The target was a colicin immunity domain-containing protein from Campylobacter concisus, possibly a single domain of the full protein.

Target sequence: MSYNNFLELMNDFVNNKISADIYQTYFFKLLHDDNEFFDKYYDIMQDLFYDVEEYCSNKQLRNDGEIDEYELKNSTINTLKLIRIQE

The starting design was a 94-residue minibinder: HPAKEGLSGKQSRKNLIKRRIKALLKRIKPVTDKYLVAKAKAKLTAENLELIRQFDAIAEEVRQETAQDPGPTYEELREKYKALKEHAFQLIMN

Modelled complex:
Amino acid sequence: MSYNNFLELMNDFVNNKISADIYQTYFFKLLHDDNEFFDKYYDIMQDLFYDVEEYCSNKQLRNDGEIDEYELKNSTINTLKLIRIQE
Amino acid sequence: HPAKEGLSGKQSRKNLIKRRIKALLKRIKPVTDKYLVAKAKAKLTAENLELIRQFDAIAEEVRQETAQDPGPTYEELREKYKALKEHAFQLIMN
């Protein structure tokens, strides 16, 4: 499985096609690709980046400020709404 | 962001990535501190010795890679950070 754009990745996550662990992994992989989407929506995507960073799947490992898959999905849903409004 | 109009979007993202790599390296330190405490208390079972070996190997890779130019990608470092957290946690719980 691979992703070549953030929009595809975010949609698959919010539609439950991929796990939060897979979402986080490919989110960080796409950072190093020349991806015009991130750069076009830089401020919105930067805020999402911080939430993806704070995702921790294991409740026992999760520190204060880290988030679960529910919170990450809500953040991603909100990001998609903000992008649609900016269009 | 008008203050960044002198930078391309690609350059702004590259600068963000550099900052986040530095931040992630800082997050590895408390994981290592907790690991060292756990290691000092650990029963030397086969499982614990393997956890110690794996943690030490990954930590050494991070040190070596961050000394290189170019250093690791954010994704590469993130995967190692997750592995370090998991091995330290398992050692603590054992």

The site on the target spanned helices and neighbouring loops. It combined aromatic and nonpolar residues, including F28, L31, F38, Y42, F49, Y50 and L61, with acidic ones, including D34, D39, E53, E54 and E66. The binder faced this surface mainly with its first and third helices. Each mutant was made from the running best, initially the starting design, and compared with it. All structures and changes in binding came from computation, and none was measured.

The edit S12K, in the binder's first helix, ranked higher than the start. Both serine and lysine lay against target Y42 and formed a backbone hydrogen bond with it. Nearby, binder R13 gained contact with target L31, while binder K10 lost a backbone hydrogen bond to target D39. A positive charge may have suited this acidic surface, although the unchanged contacts at position 12 did not establish a cause. S12K was carried forward.

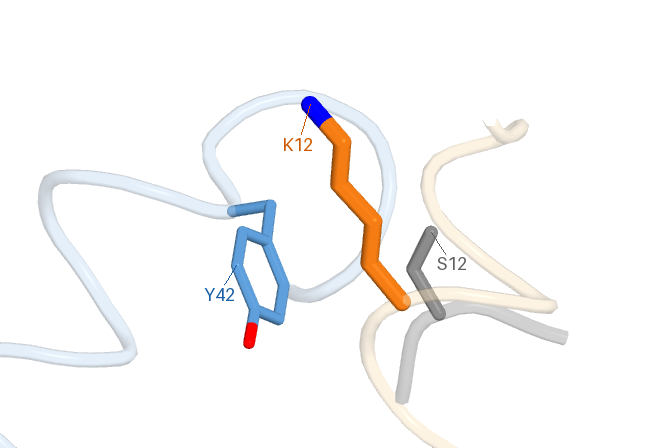
S12K beside target Y42, with the old side chain in gray, the new one in orange and the target residue in blue. Dashes in these pictures mark polar contacts in a single prediction; the text follows the consensus of the predictions, so the two can differ.

With R20M, further along the same helix, computed binding went down sharply. The arginine had rested on target F49 and Y50 and formed a salt bridge with target E53. Methionine touched all three but could not pair with the acid, and binder Y74 also lost its hydrogen bond to E53. A new bridge from binder R27 to E53 did not make up the difference, suggesting that position 20 needed charge as well as bulk. Arginine was retained.

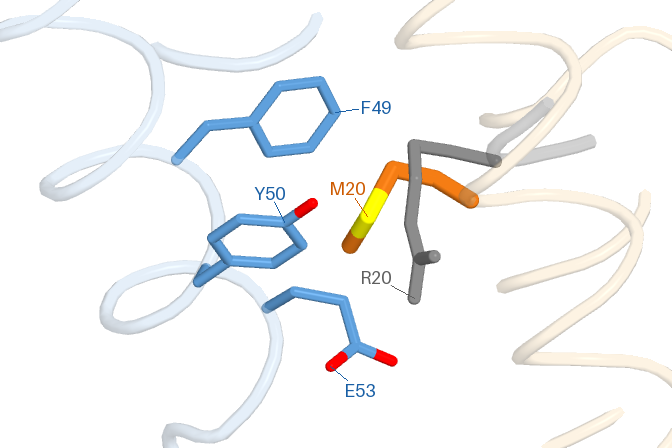
R20M with target F49, Y50 and E53.

The mutant carrying L16P was a far poorer predicted binder and was set aside. Leucine had projected from the first helix into a patch formed by target F38, Y42, Q46 and F49. The mutant could not be placed reliably on the target, so its contacts were unknown. Proline lacks the backbone amide hydrogen that a helix uses, and it probably disturbed the helix while also removing leucine's reach into the patch.

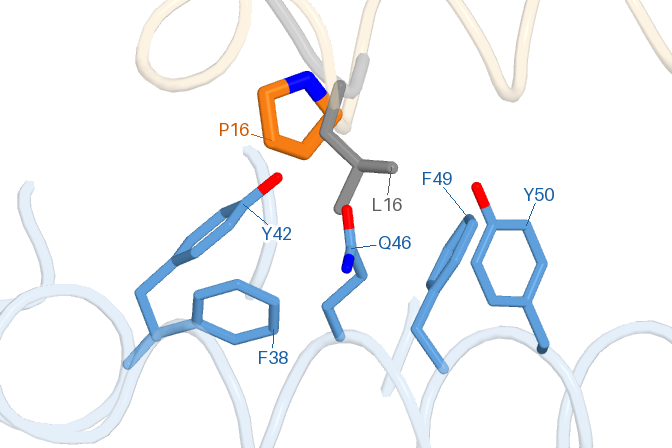
L16P laid onto the earlier design's pose, with target F38, Y42, Q46, F49 and Y50.

In the binder's third helix, E79Q left computed binding about the same. Glutamate and glutamine each only grazed target T25, so the charge appeared to matter little here. The running best kept E79.

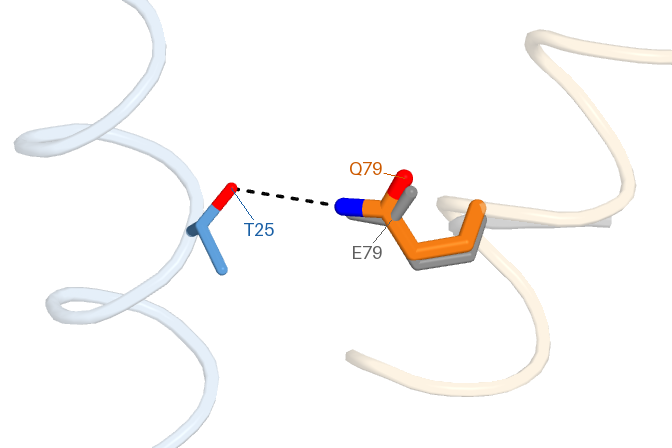
E79Q near target T25.

R78F, also in the third helix, gave a better predicted binder. Arginine had contacted target F28 and E53 and donated a hydrogen bond to the E53 backbone. Phenylalanine gave up that bond, kept both neighbours and also reached target Q24. A rigid, flat ring beside F28 plausibly offered more than a flexible charged chain, which is costly to withdraw from water. R78F joined S12K in the running best.

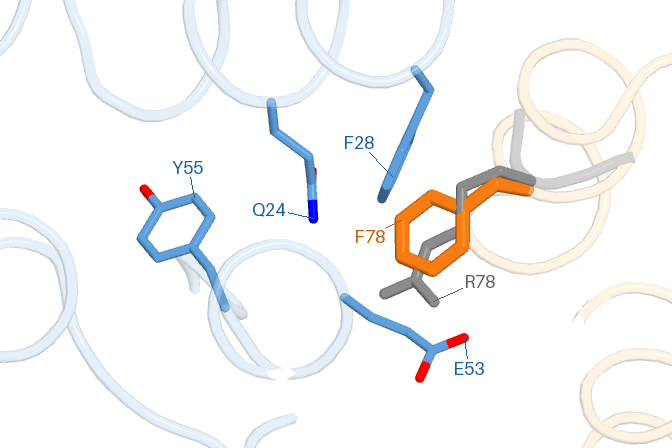
R78F among target Q24, F28, E53 and Y55.

The paired third-helix edits F78L and K85S ranked far lower. Leucine still touched target F28 but no longer met Q24 or E53. Binder K85 had lain along target L61 and formed a salt bridge with target E66, whereas serine made no lasting contact. A hydrogen bond from binder R19 to target Q46 also disappeared. Both smaller side chains had lost contacts, so the decline could not be assigned to either alone, and neither was kept.

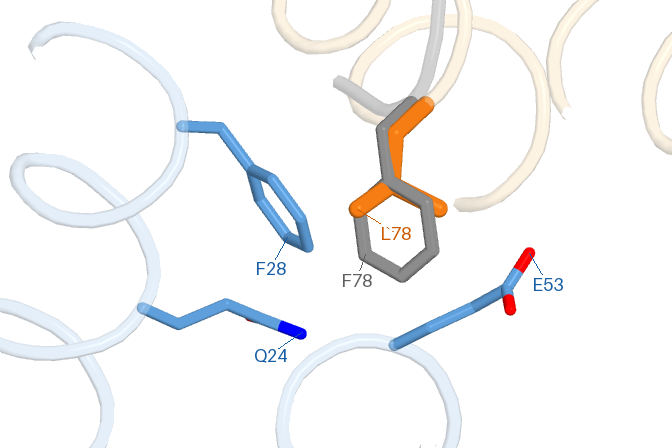
F78L with target Q24, F28 and E53.

Computed binding went down with L16Y in the first helix. In the running best, leucine touched target F38, Y42 and Q46. Tyrosine kept these, added target F49 and formed a hydrogen bond to the Q46 backbone, but binder R19 lost its bond to Q46. The added contacts thus brought no advantage, perhaps because the larger, more polar ring fitted the patch less comfortably. Leucine stayed.

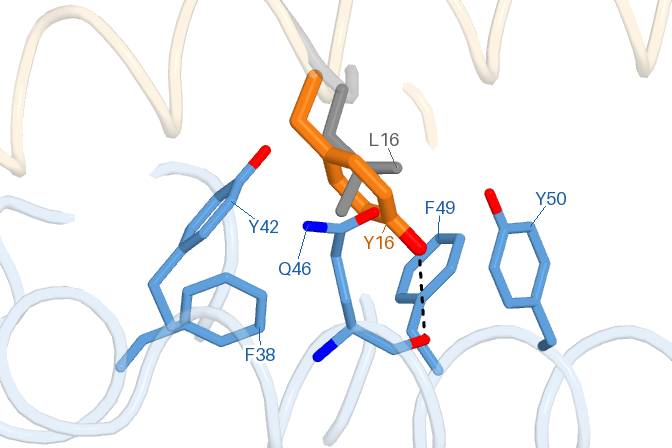
L16Y with target F38, Y42, Q46, F49 and Y50.

Combining R20I in the first helix with E86L in the third produced a much poorer predicted binder, and both edits were dropped. Isoleucine retained contact with target F49 but lost Y50 and the salt bridge to E53, which again paired with binder R27. Binder position 86 touched target L61 before and after. The resemblance to R20M pointed to the missing arginine as the likelier cause, though this mutant did not separate the two edits.

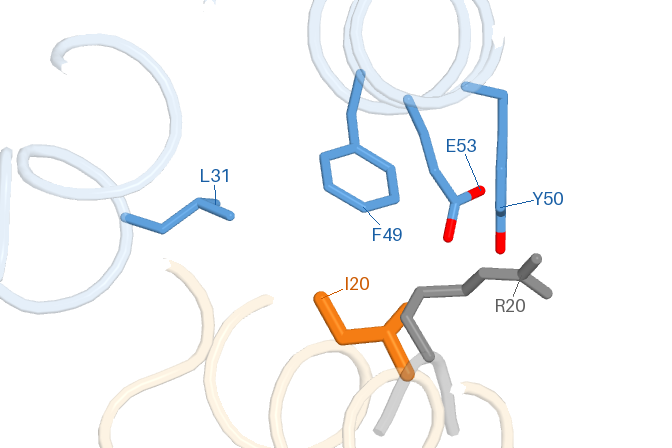
R20I with target L31, F49, Y50 and E53.

L16R ranked far below the running best and was not adopted. Where leucine had nestled against target F38, Y42 and Q46, the arginine mutant yielded no dependable bound arrangement. Arginine is well tolerated in helices, so the likely difficulty differed from that of proline: a long, charged side chain was being presented to a largely aromatic patch.

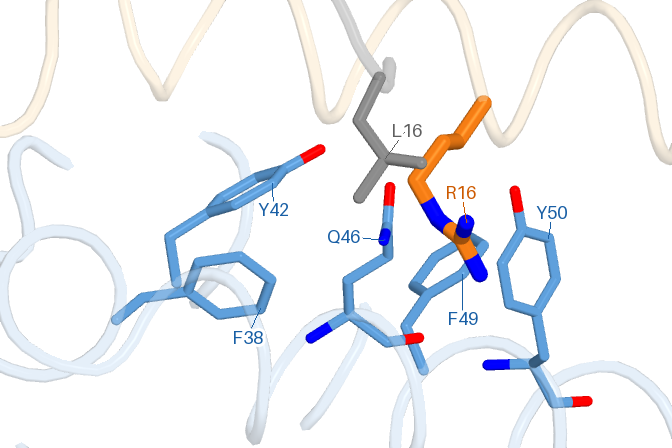
L16R laid onto the earlier design's pose, with target F38, Y42, Q46, F49 and Y50.

T73S, in the binder loop leading into the third helix, made no appreciable difference to computed binding. Serine leaned on target H32 as threonine had, which suggested that the extra methyl group contributed little. Threonine remained in the running best.

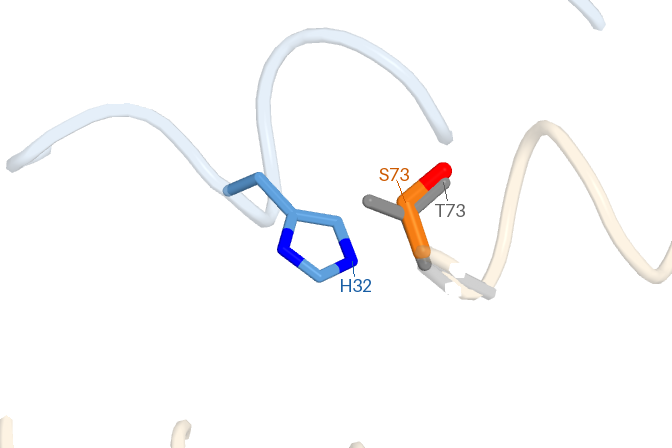
T73S beside target H32.

The first-helix mutant I17V ranked about level with the running best. Isoleucine had touched target L31 and H32, while valine, one carbon smaller, reached only L31. Binder Y74 also lost its backbone hydrogen bond to H32. These particular contacts with the histidine seemed dispensable, but the edit offered no gain and was left out.

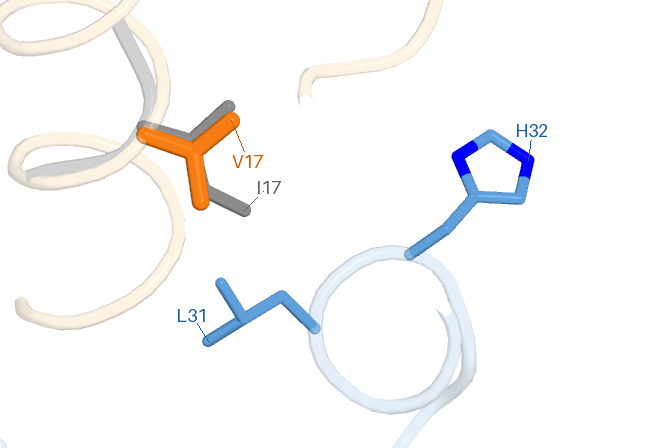
I17V with target L31 and H32.

L16Q made the design a poorer predicted binder. Glutamine stayed against target Q46 and formed a hydrogen bond with target Y50, but lost leucine's contacts with target F38 and Y42. Binder R13 also ceased to rest on target L31, and binder R19 lost its bond to Q46. The new polar interaction apparently did not repay the lost nonpolar packing, and leucine was again retained.

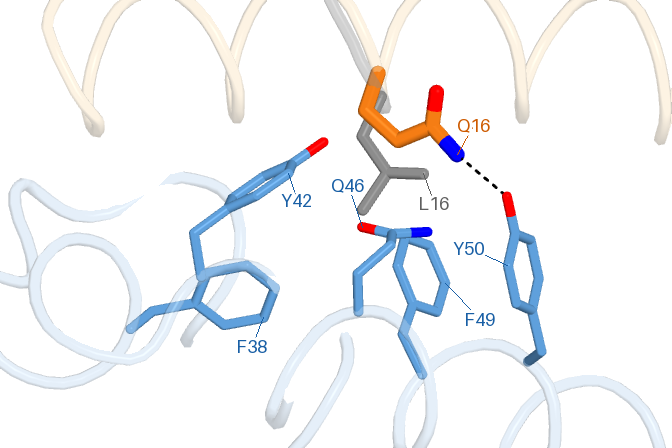
L16Q with target F38, Y42, Q46, F49 and Y50.

When R13H and L16Q were made together in the first helix, computed binding went down steeply. Histidine preserved arginine's hydrogen bonds to the backbone of target L31 and D33, but lost the contact with target F38 and the salt bridge to target D39. Glutamine here touched target Y42 and bonded to Q46, leaving neither edited residue against F38. The fall was larger than with L16Q alone, suggesting that arginine's length and charge mattered, at least in this background. The running best was unchanged.

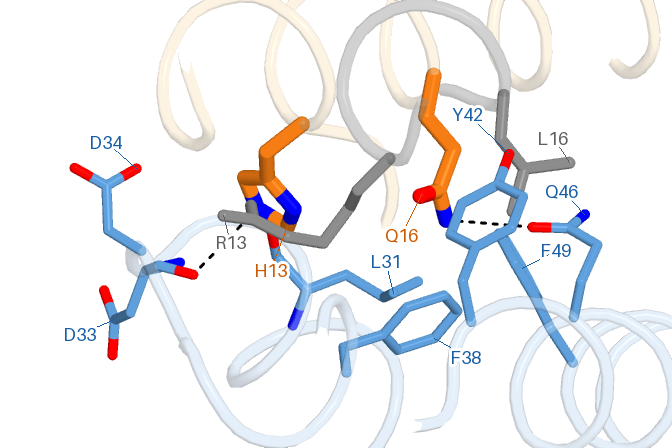
R13H and L16Q with target L31, D33, D34, F38, Y42, Q46 and F49.

The third-helix edits E75A and K85R together ranked higher. Alanine kept glutamate's contacts with target F28 and K29, although the salt bridge to K29 was lost. Arginine preserved lysine's packing against target L61 and its bridge to target E66, and added a hydrogen bond to the L61 backbone. Its branched, charged head can serve several partners at once, while alanine favors a helix and puts no charge beside F28. Either effect might have helped, and neither edit was tested alone. Both entered the running best.

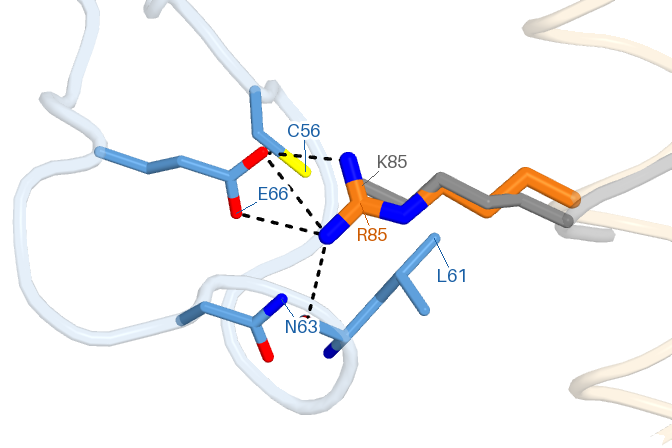
K85R with target C56, L61, N63 and E66.

Computed binding held about steady with E65D, in the binder's second helix. Neither acid made a persistent contact with the target, consistent with a position outside the interface. The edit was not carried forward.

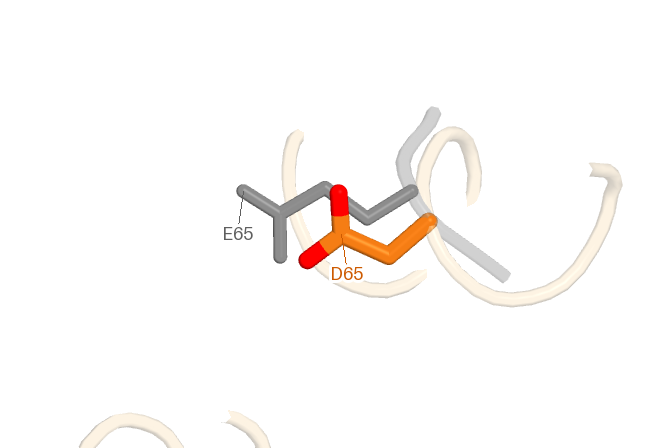
E65D, with no target residue close enough to be drawn.

E86T, in the third helix, gave a comparable predicted binder. Glutamate had only brushed target N58 and L61, and threonine brushed L61 alone. There was probably little to lose at so marginal a contact, and the running best kept glutamate.

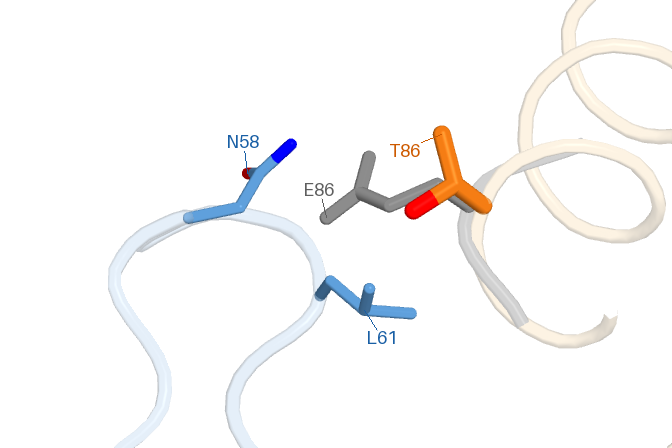
E86T near target N58 and L61.

The mutant with R27N in the first helix ranked about the same as the running best. Arginine had formed salt bridges with target E54 and E66, whereas asparagine had no regular partner on the target. The contacts did not explain why this loss was tolerated, although salt bridges exposed to water often contribute little. The edit was not adopted.

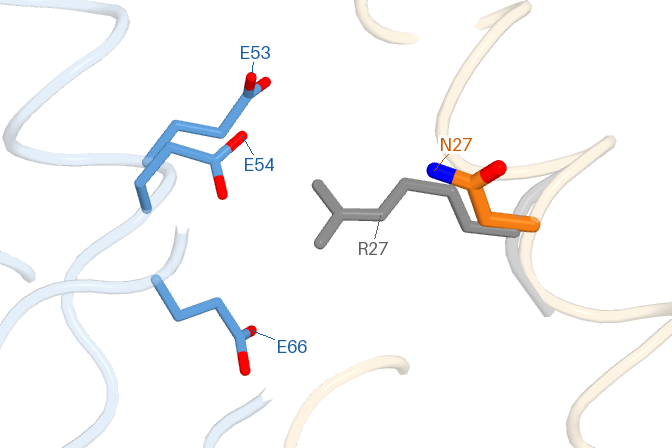
R27N with target E53, E54 and E66.

The best design overall carried S12K, E75A, R78F and K85R. It ranked far higher than the start, and its interface was predicted with confidence.

Final sequence: HPAKEGLSGKQKRKNLIKRRIKALLKRIKPVTDKYLVAKAKAKLTAENLELIRQFDAIAEEVRQETAQDPGPTYAELFEKYKALREHAFQLIMN

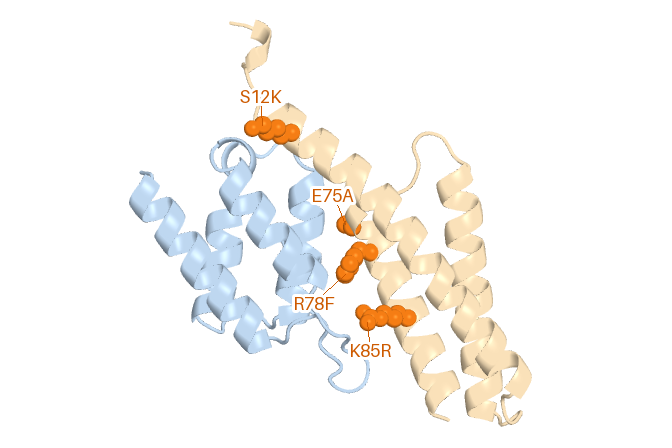
The final complex, with the target in pale blue, the binder in pale orange and the side chains that differ from the start as orange spheres.

Against this target, the predictions favored a binder that covered the aromatic surface with well-fitted nonpolar groups and met the surrounding acids with long, basic side chains. On the binder's first helix, position 16 was best served by leucine, facing target F38, Q46 and F49. Position 20 favored arginine, which could lie over target F49 and Y50 while pairing with E53. Arginine also appeared preferable at position 13, where it finally bridged to target D34 and D39, and lysine outranked serine at position 12.

On the binder's third helix, the predictions favored phenylalanine at position 78, against target Q24 and F28, and the combination of alanine at 75 with arginine at 85, the latter engaging target L61 and E66. Binder Y74, K82 and F89 also sat in the interface but were never varied. The edits tried at binder positions 17, 27, 65, 73 and 79, along with E86T, mattered little. The choices to avoid for predicted binding were proline, arginine, glutamine or tyrosine at position 16, a nonpolar replacement for R20, and smaller side chains at 78 and 85 together.